# Side-chain requirements for a nanobody against a TrfB repressor domain

The chemical problem at this site is to cover greasy and charged groups at once. The target, a TrfB transcriptional repressor protein domain-containing protein from Comamonadaceae, presents two helices and a connecting loop in which leucines and alanines lie beside aspartates and a histidine. Burying the hydrocarbon is generally favorable, whereas burying a carboxylate is costly unless a partner replaces the water it loses. All structures and outcomes described here are computed, not measured.

Target sequence: MTGEQFDTIARMIRAREPARSAARLVLVDGLTQADAALAHKMEPNALNNAVRRYREFDRAIREAYGLNGGL

Starting nanobody: QVQLVESGGGPVEAGGSLRLSCAASGRTSNLLLMAWFRQAPGKEREFLSVLIWSIDRTSIADSVKGRFTMSRDPAKITVYLQMNGLKPEDTAVYYCAARARLRRGRWSSPEAYGDWGQGTQVTVSS

Backbone model:
């Protein structure tokens, strides 16, 4: 997922901190969920739920527009 | 490639303080993490701290929490390790490491880092 793709989804869902920044570390920057959760002092399950939510939105957008995989 | 140069090591008495520096140069546009590790003779490299460059946030290993802190100067593309309350067991070669975006692995693992400095010796006398 590109930074622009992530930021677009985050605006659409009115994502809040710290979950927005922590999920961005995972999905854009490639940190593990464990490291991103430590960085933002988040519960691992909360971060996992946030990451899953972004992936579901990304998948739904790609399916609606007929795109293959990430850009 | 990112080039890393550590400085600030040397001898210090127990209970003393040192501030290590690591200046980064070269292809720094994709810099994600900068980290400090140390290696005592006969031991594996030990993770000490990491800074996430984009958000200026740090994480410190439990073993040195409360004594060591990490910071940066973004204008100089430089990170620092402030070491207080030094003990003889802190004697080691201290390494700076850097990781670009999209490299994989836990930030506490040396294998997660693609660029390394040559190290600076810290020797704590009793």
């Amino acid at each position: 997922m590109t930074g622009e793709q992530f930021d677009t989804i985050a605006r659409m869902i009115r994502a809040r901190e710290p979950a927005r920044s922590a999920a961005r570390l995972v999905l854009v920057d490639g940190l593990t969920q464990a490291d991103a959760a430590l960085a933002h002092k988040m519960e691992p399950n909360a971060l996992n739920n946030a990451v899953r939510r972004y992936r579901e939105f990304d998948r739904a957008i790609r399916e609606a527009y007929g795109l293959n995989g990430g850009l | 490639q990112v080039q890393l140069v550590e400085s600030g090591g040397g001898p210090v008495e127990a209970g003393g303080s040192l501030r290590l520096s690591c200046a980064a140069s070269g292809r720094t546009s994709n810099l994600l993490l900068m980290a400090w590790f140390r290696q005592a003779p006969g031991k594996e490299r030990e993770f000490l701290s990491v800074l996430i460059w984009s958000i200026d946030r740090t994480s410190i290993a439990d073993s040195v929490k409360g004594r060591f802190t990490m910071s940066r100067d973004p204008a100089k593309i430089t990170v620092y390790l402030q070491m207080n309350g030094l003990k003889p067991e802190d004697t080691a070669v201290y390494y700076c490491a850097a990781r670009a975006r999209l490299r994989r692995g836990r930030w506490s693992s040396p294998e997660a880092y693609g660029d390394w400095g040559q190290g600076t010796q810290v020797t704590v006398s009793s």

Numbering is sequential along each chain, not by an antibody scheme. Each trial makes substitutions in the binder's complementarity-determining regions (CDRs), starting from the incumbent, the best design so far.

## CDR3 and CDR2 along the target's helices

Trial 1 makes p.Arg99Gly + p.Leu102Val + p.Arg103Tyr + p.Arg106Asn in CDR3. Binder Arg99 hydrogen-bonds to the backbone of target Gly30, while positions 102 and 103 graze target Asp29 and Gly30, respectively. Binder Arg106 lies against target Thr32, Ala34 and Asp35, forming a salt bridge with the last. After these substitutions, the predicted affinity is much lower. No reliable pose emerges. Stripping positive charge from a loop facing aspartates is a plausible cause, although the substitutions cannot be separated.

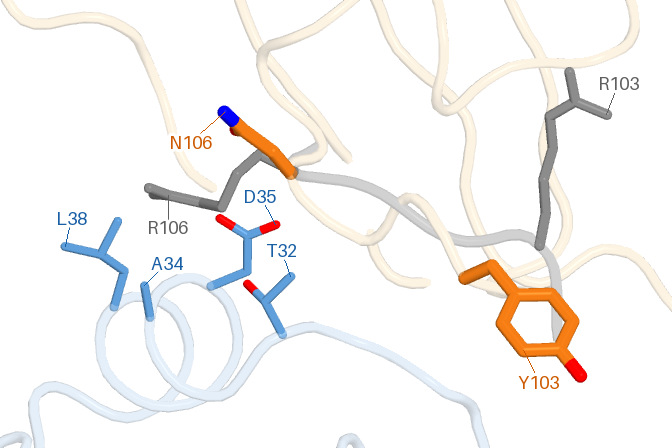
Binder p.Arg106Asn + p.Arg103Tyr laid onto the earlier pose, with old side chains gray, new ones orange and target Thr32, Ala34, Asp35 and Leu38 blue. In every panel, a dashed line is a polar contact in that particular model; a bond that most other predictions lack is treated as absent in the text.

Trial 2 makes p.Ile55Tyr in CDR2, where the isoleucine brushes target Leu25 and His40. The variant shows poorer predicted binding. The tyrosine packs against target Ser21, Leu25 and His40, but binder Arg57 stops packing against target Ala39. The larger ring may disturb its neighbors more than its added contact repays.

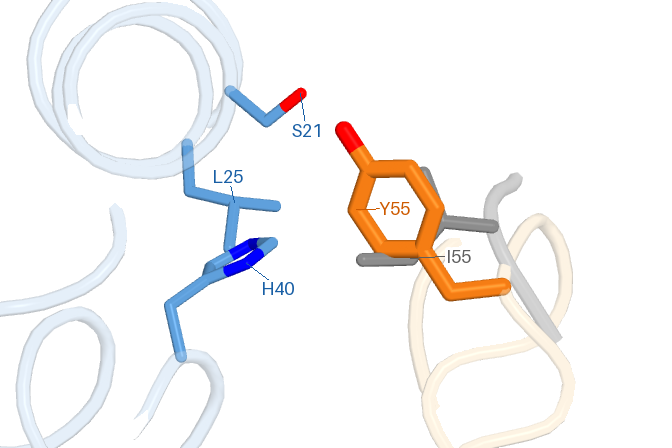
Binder p.Ile55Tyr beside target Ser21, Leu25 and His40.

Trial 3 makes p.Leu32Ile + p.Ile52Tyr + p.Arg101Trp + p.Leu102Met. Binder Leu32, in CDR1, rests on target Asp29 and Leu31, and binder Ile52, in CDR2, on target Leu25. Binder Arg101 forms a salt bridge with target Asp29, which position 102 skims. The computed verdict is greatly reduced binding. The complex cannot be modelled with confidence, perhaps because bulky rings crowd the interface and leave the carboxylate unpaired.

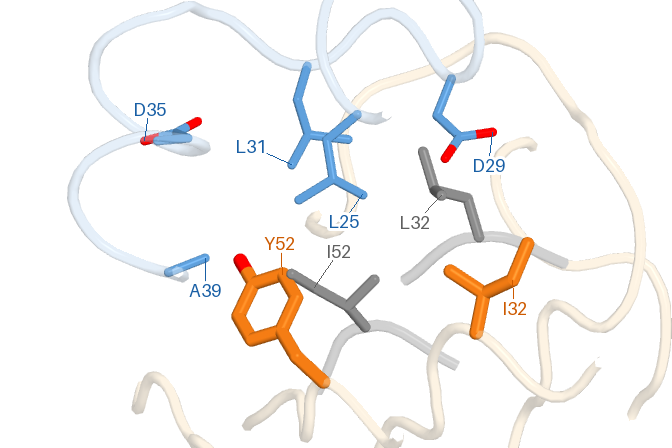
Binder p.Ile52Tyr + p.Leu32Ile near target Leu25, Asp29 and Leu31.

Trial 4 makes p.Leu102His + p.Gly105Lys + p.Arg106Ala + p.Trp107His. Binder Trp107 covers target Leu31, Asp35, Leu38 and Ala39, hydrogen-bonding to Asp35 through both backbone and side chain. Binder Arg106 pairs with that aspartate, and positions 102 and 105 make only glancing contact. The binder bearing these substitutions falls far below the incumbent in predicted binding. Its placement is uncertain. Alanine cannot form the salt bridge and histidine offers less nonpolar surface than tryptophan, so either loss could contribute.

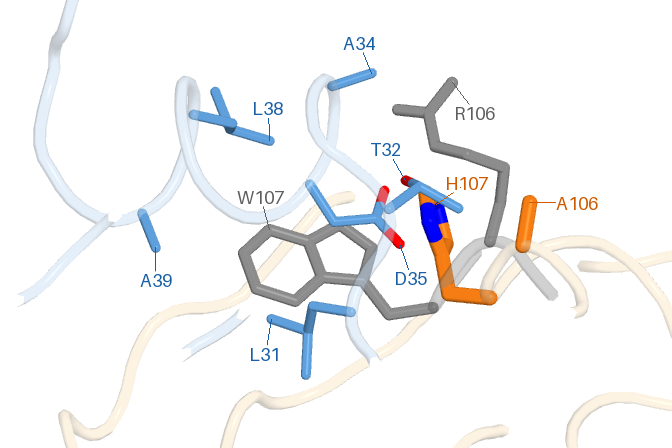
Binder p.Trp107His + p.Arg106Ala with target Leu31, Asp35, Leu38 and Ala39.

Trial 5 makes p.Ile52Leu + p.Arg57Pro + p.Arg101Val + p.Arg103Lys. Binder Arg57 packs against target Ala39 and hydrogen-bonds to its backbone and to target His40. Positions 52, 101 and 103 meet target Leu25, Asp29 and, faintly, Gly30. After these substitutions, the expected affinity is much lower. No dependable pose results. Proline may distort CDR2, and valine can neither reach nor neutralize the aspartate as arginine does.

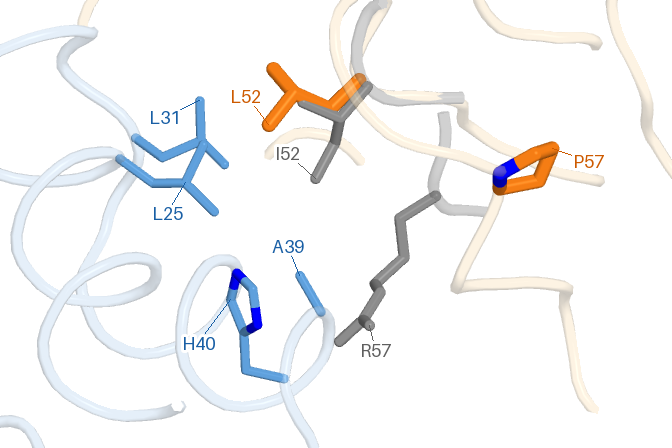
Binder p.Ile52Leu + p.Arg57Pro laid onto the earlier pose, with target Leu25, Ala39 and His40.

Trial 6 makes p.Arg57Thr + p.Arg99Leu + p.Leu102Val + p.Arg106Lys. The binder's arginines engage target Ala39 and His40, Gly30, and Asp35, respectively, while its leucine grazes target Asp29. The variant shows far poorer predicted binding. Its docking is unresolved. Only the lysine preserves a positive charge, so polar contacts are probably lost across the site.

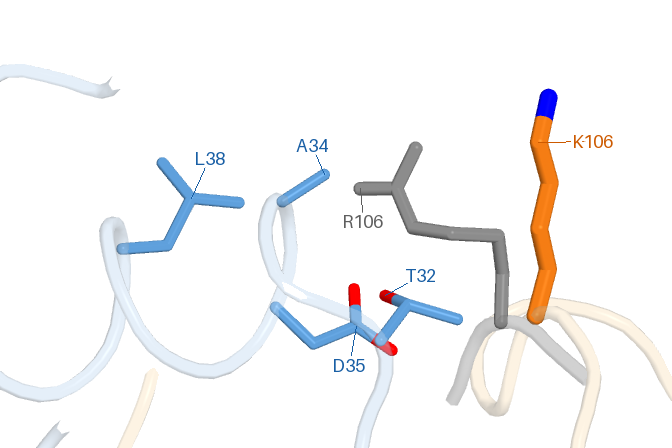
Binder p.Arg106Lys laid onto the earlier pose, with target Thr32, Ala34 and Asp35.

Trial 7 makes p.Leu32Asn + p.Arg101Leu + p.Gly105Asp + p.Trp107Glu. Binder Leu32 and Arg101 meet target Asp29, while binder Gly105 and Trp107 border target Asp35. The computed verdict is sharply reduced binding. No convincing arrangement appears. The new carboxylates would be expected to repel target Asp35, and target Leu31 would lose its nonpolar cover.

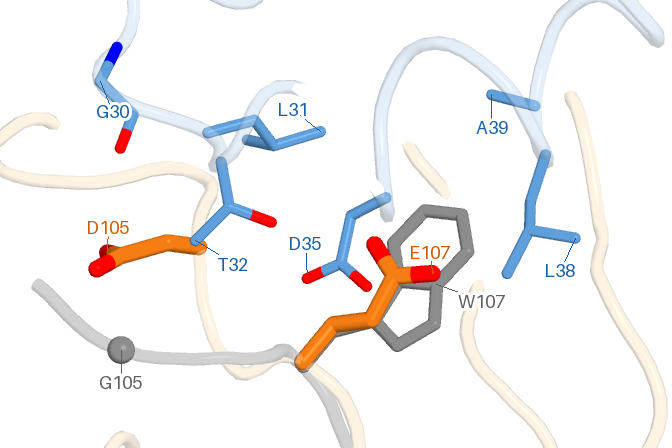
Binder p.Trp107Glu + p.Gly105Asp laid onto the earlier pose, with target Leu31, Thr32 and Asp35.

Trial 8 makes p.Ile52Arg + p.Arg101Tyr + p.Arg106Met + p.Trp107Arg. The binder's isoleucine and tryptophan lie on target leucines, and its arginines pair with target Asp29 and Asp35. The binder bearing these substitutions is predicted to underperform the incumbent badly. It has no trustworthy pose. Net charge is unchanged, which suggests that the placement of charged and nonpolar groups matters more than their sum.

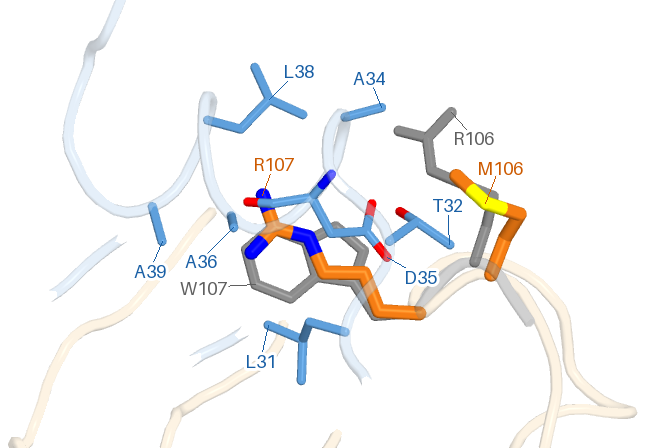
Binder p.Trp107Arg + p.Arg106Met laid onto the earlier pose, with target Leu31, Asp35, Leu38 and Ala39.

## The surface around the target's two aspartates

Trial 9 makes p.Leu32Gly, replacing the CDR1 side chain that rests on target Asp29 and Leu31. After this substitution, the predicted affinity is much lower. The model no longer settles on a pose. Glycine leaves a gap and loosens the backbone, and because it is the only change, the leucine itself appears important.

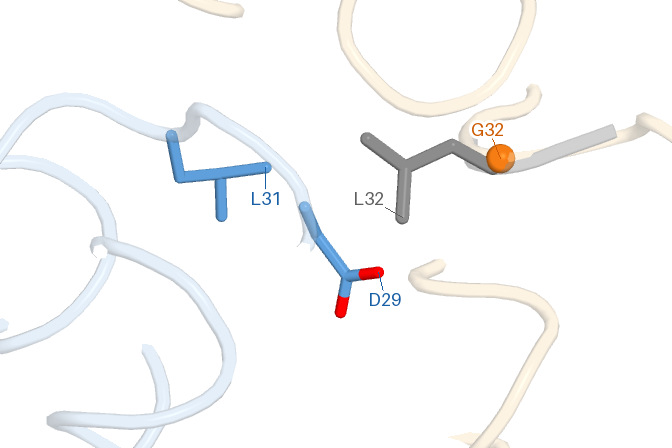
Binder p.Leu32Gly laid onto the earlier pose, with target Asp29 and Leu31.

Trial 10 makes p.Leu32Tyr + p.Ile52Phe + p.Arg57Ser + p.Arg106Phe. The binder's aliphatic residues cover target Leu25, Asp29 and Leu31, and its arginines reach target Ala39, His40 and Asp35. The variant shows much poorer modelled binding. Its orientation is undetermined. The rings may fit badly where aliphatic chains sat, but the salt bridge to target Asp35 is also removed.

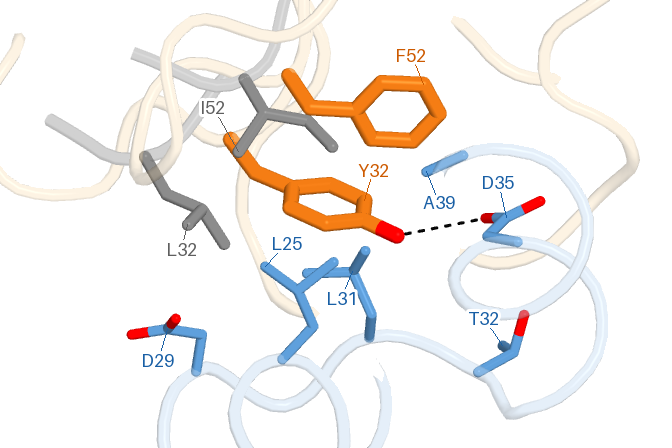
Binder p.Leu32Tyr + p.Ile52Phe near target Leu25, Asp29 and Leu31.

Trial 11 makes p.Arg101His, at the CDR3 residue that pairs with target Asp29. The computed verdict is greatly reduced binding. No credible complex forms. Histidine is shorter and mostly neutral at physiological pH, so it probably lacks both the reach and the charge that suit this aspartate.

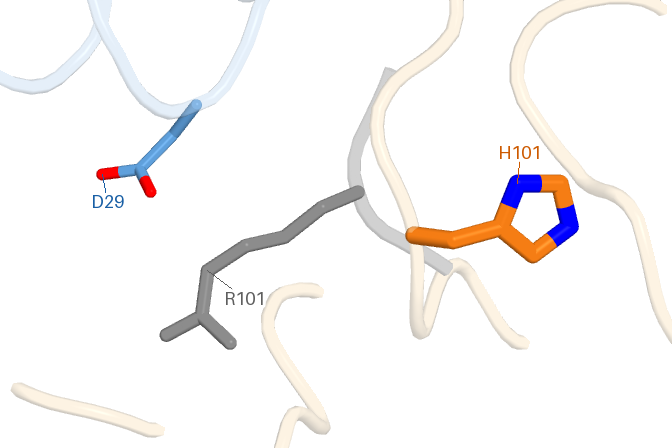
Binder p.Arg101His beside target Asp29.

Trial 12 makes p.Arg106Phe alone, where the arginine lies along target Thr32 and Ala34 and pairs with target Asp35. The binder bearing it is predicted to trail the incumbent by a wide margin. The pose is again unreliable. Phenylalanine supplies bulk but nothing that complements a carboxylate, which likely explains the loss.

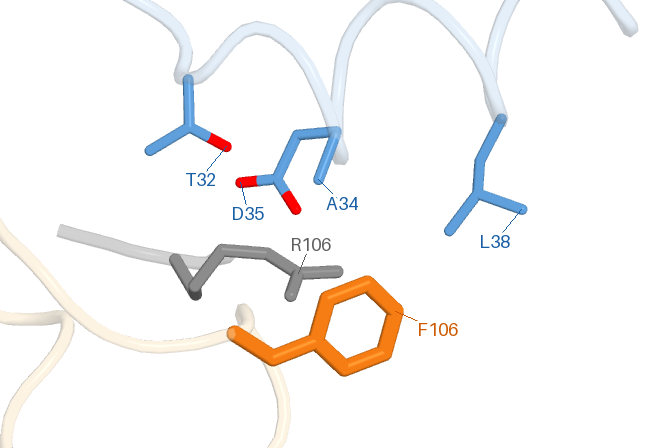
Binder p.Arg106Phe with target Thr32, Ala34, Asp35 and Leu38.

## CDR3 at and behind the contact surface

Trial 13 makes p.Ser109Asn, at a CDR3 position with no persistent target contact. After this substitution, the predicted affinity is higher, and the variant becomes the incumbent. The asparagine makes no persistent contact either, so direct interactions do not explain the gain. It may help shape the loop carrying binder Arg106 and Trp107.

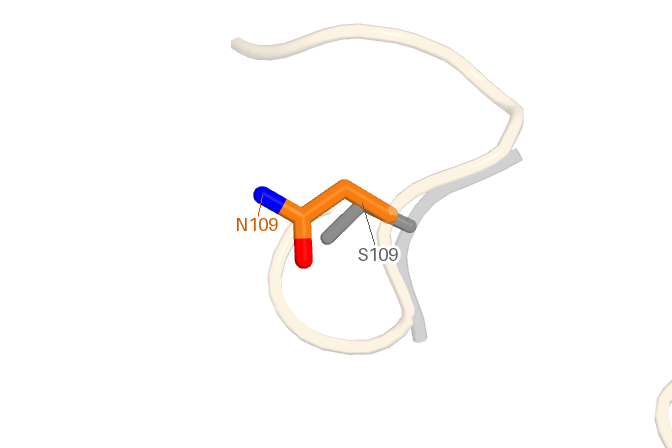
Binder p.Ser109Asn, with no target residue close enough to be drawn.

Trial 14 makes p.Arg106Lys alone, at the arginine spanning target Thr32, Ala34 and Asp35. The variant shows far poorer predicted binding. The lysine only skims target Thr32 and Asp35, without a salt bridge, and the incumbent's contact between binder Leu33 and target Leu31 disappears. Charge alone thus seems insufficient. Arginine's longer reach and flat guanidinium group probably let it pack and pair together, as none of its replacements is seen to do.

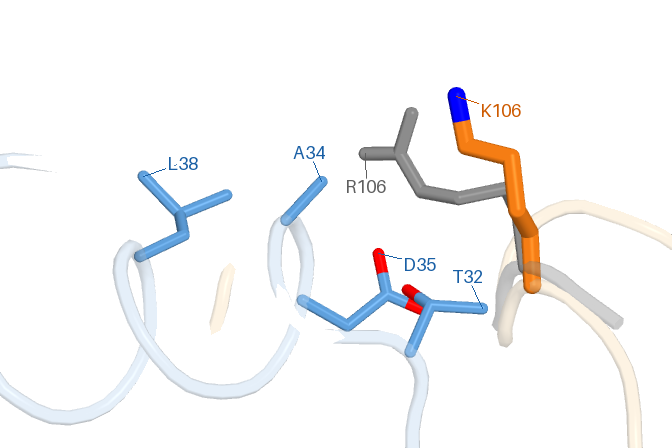
Binder p.Arg106Lys with target Thr32, Ala34, Asp35 and Leu38.

## CDR2 opposite target Leu38 and Ala39

Trial 15 makes p.Leu31Ile + p.Arg57Leu + p.Ser59Tyr + p.Ala100Asp. Binder Arg57 hydrogen-bonds to target His40 and the Ala39 backbone, while the other replaced residues have no stable target contact. The computed verdict is improved binding, and all four substitutions join Asn109 in the new incumbent. Binder Leu57 packs against target Ala39 and binder Tyr59 against target Leu38. Binder Ile31 and Asp100 make no lasting contact, and binder Leu33 leaves target Leu31. Nonpolar cover at this helix end may be worth more than exposed hydrogen bonds, although no substitution can be credited individually.

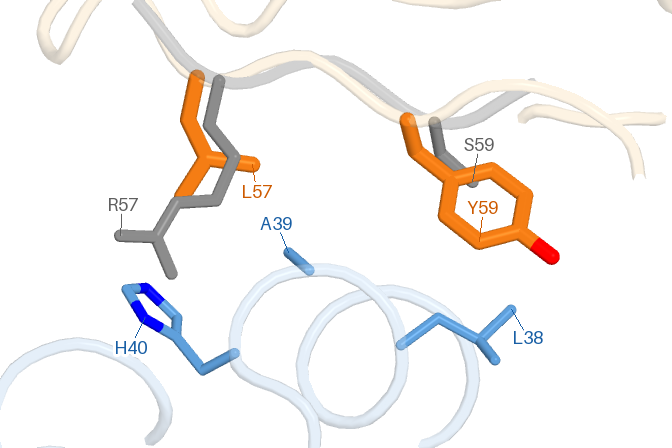
Binder p.Arg57Leu + p.Ser59Tyr with target Leu38, Ala39 and His40.

Trial 16 makes p.Leu57Ile + p.Arg101Lys + p.Arg104Gln + p.Trp107Asn. Binder Leu57 rests on target Ala39, binder Arg101 now packs against target Asp29, and binder Arg104 grazes target Gly30. Binder Trp107 still spans target Leu31, Asp35, Leu38 and Ala39. The binder bearing these substitutions falls well short of the incumbent in predicted binding. No secure pose is found. Losing the broad indole ring is the least conservative change, though the others may contribute.

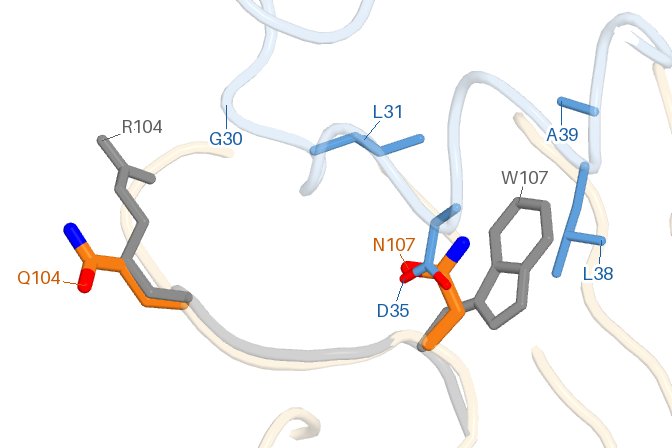
Binder p.Trp107Asn + p.Arg104Gln laid onto the earlier pose, with target Gly30, Leu31, Asp35 and Leu38.

Trial 17 makes p.Leu57Arg + p.Tyr59Ser + p.Asp100Ala + p.Asn109Ser, restoring the starting sequence except for binder Ile31. The outgoing leucine and tyrosine cover target Ala39 and Leu38, while the other two make no steady contact. After these substitutions, the predicted affinity is much lower. Binder Arg57 regains its hydrogen bonds, but Ser59 does not engage target Leu38. The reverted residues therefore appear to matter as a group, and Ile31 alone does not sustain the gain.

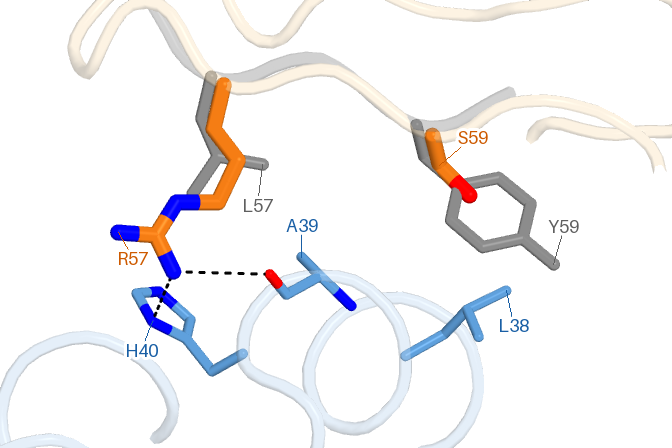
Binder p.Leu57Arg + p.Tyr59Ser with target Leu38, Ala39 and His40.

## The far side of CDR3 and the CDR1 contact

Trial 18 makes p.Ala112Gly, at a CDR3 position that does not consistently touch the target. The variant shows essentially unchanged predicted binding, and the incumbent stays. The glycine also remains out of contact, suggesting that the methyl group contributes little.

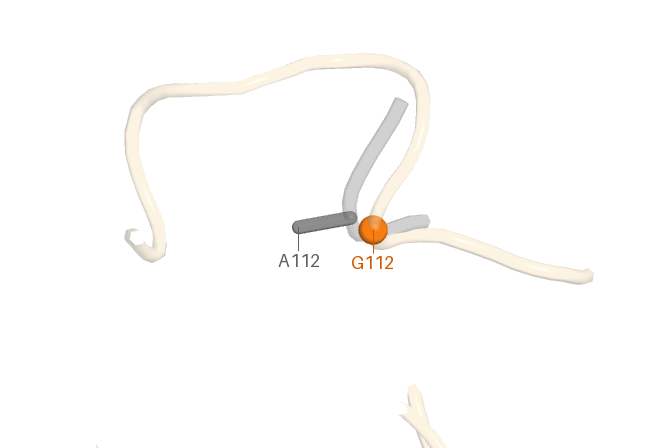
Binder p.Ala112Gly, with no target residue near enough to be drawn.

Trial 19 makes p.Leu32Gly in the present incumbent, whose leucine still rests on target Asp29 and Leu31. The computed verdict is greatly reduced binding. A pose is obtained this time, but the glycine makes no steady contact and binder Arg101 loses its packing against target Asp29. The leucine may therefore both cover the target and support the arginine.

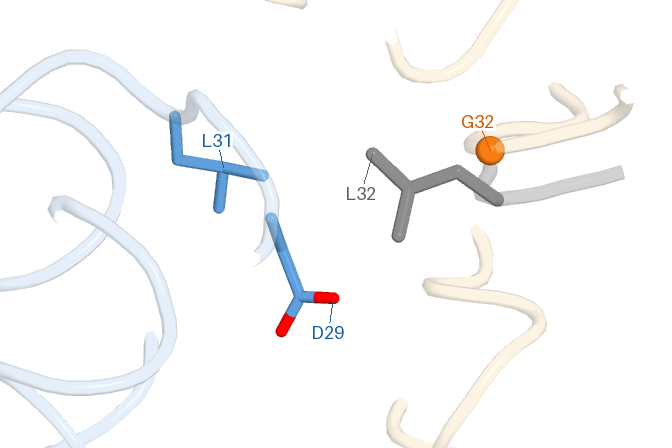
Binder p.Leu32Gly with target Asp29 and Leu31.

## What the target asks of a binder

The best design is that of trial 15, carrying p.Leu31Ile + p.Arg57Leu + p.Ser59Tyr + p.Ala100Asp + p.Ser109Asn. Its predicted binding is far better than the starting design's, although its interface is modelled with only moderate confidence.

Final nanobody: QVQLVESGGGPVEAGGSLRLSCAASGRTSNILLMAWFRQAPGKEREFLSVLIWSIDLTYIADSVKGRFTMSRDPAKITVYLQMNGLKPEDTAVYYCAARDRLRRGRWSNPEAYGDWGQGTQVTVSS

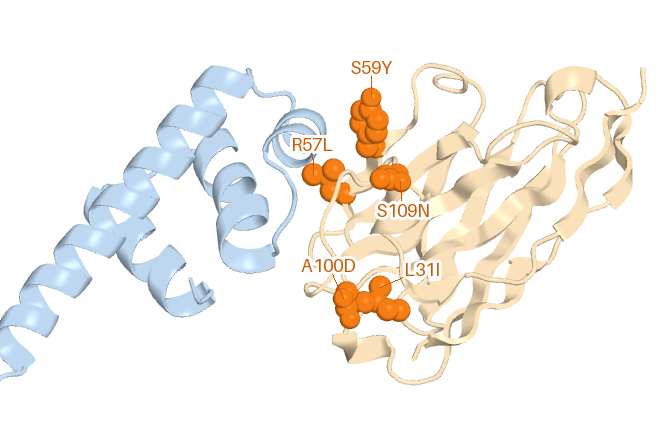
The final complex, with the target pale blue, the binder pale orange and side chains that differ from the start as orange spheres.

The predictions favor arginine at binder position 106, paired with target Asp35, and arginine at 101 and leucine at 32, both against target Asp29. Single substitutions support each of these. They also favor tryptophan at 107 over target Leu31, Asp35, Leu38 and Ala39, and isoleucine at 52 on target Leu25, although neither is varied alone. At the helix end, the preferred combination places binder Leu57 and Tyr59 on target Ala39 and Leu38. Binder Asn109 helps for reasons the contacts do not reveal.

The predictions disfavor lysine or phenylalanine at binder position 106, histidine at 101, glycine at 32 and tyrosine at 55, and, less certainly, acidic groups facing target Asp35. Overall, they favor arginines set against the target's aspartates, with closely fitted nonpolar side chains over the leucines and alanines around them.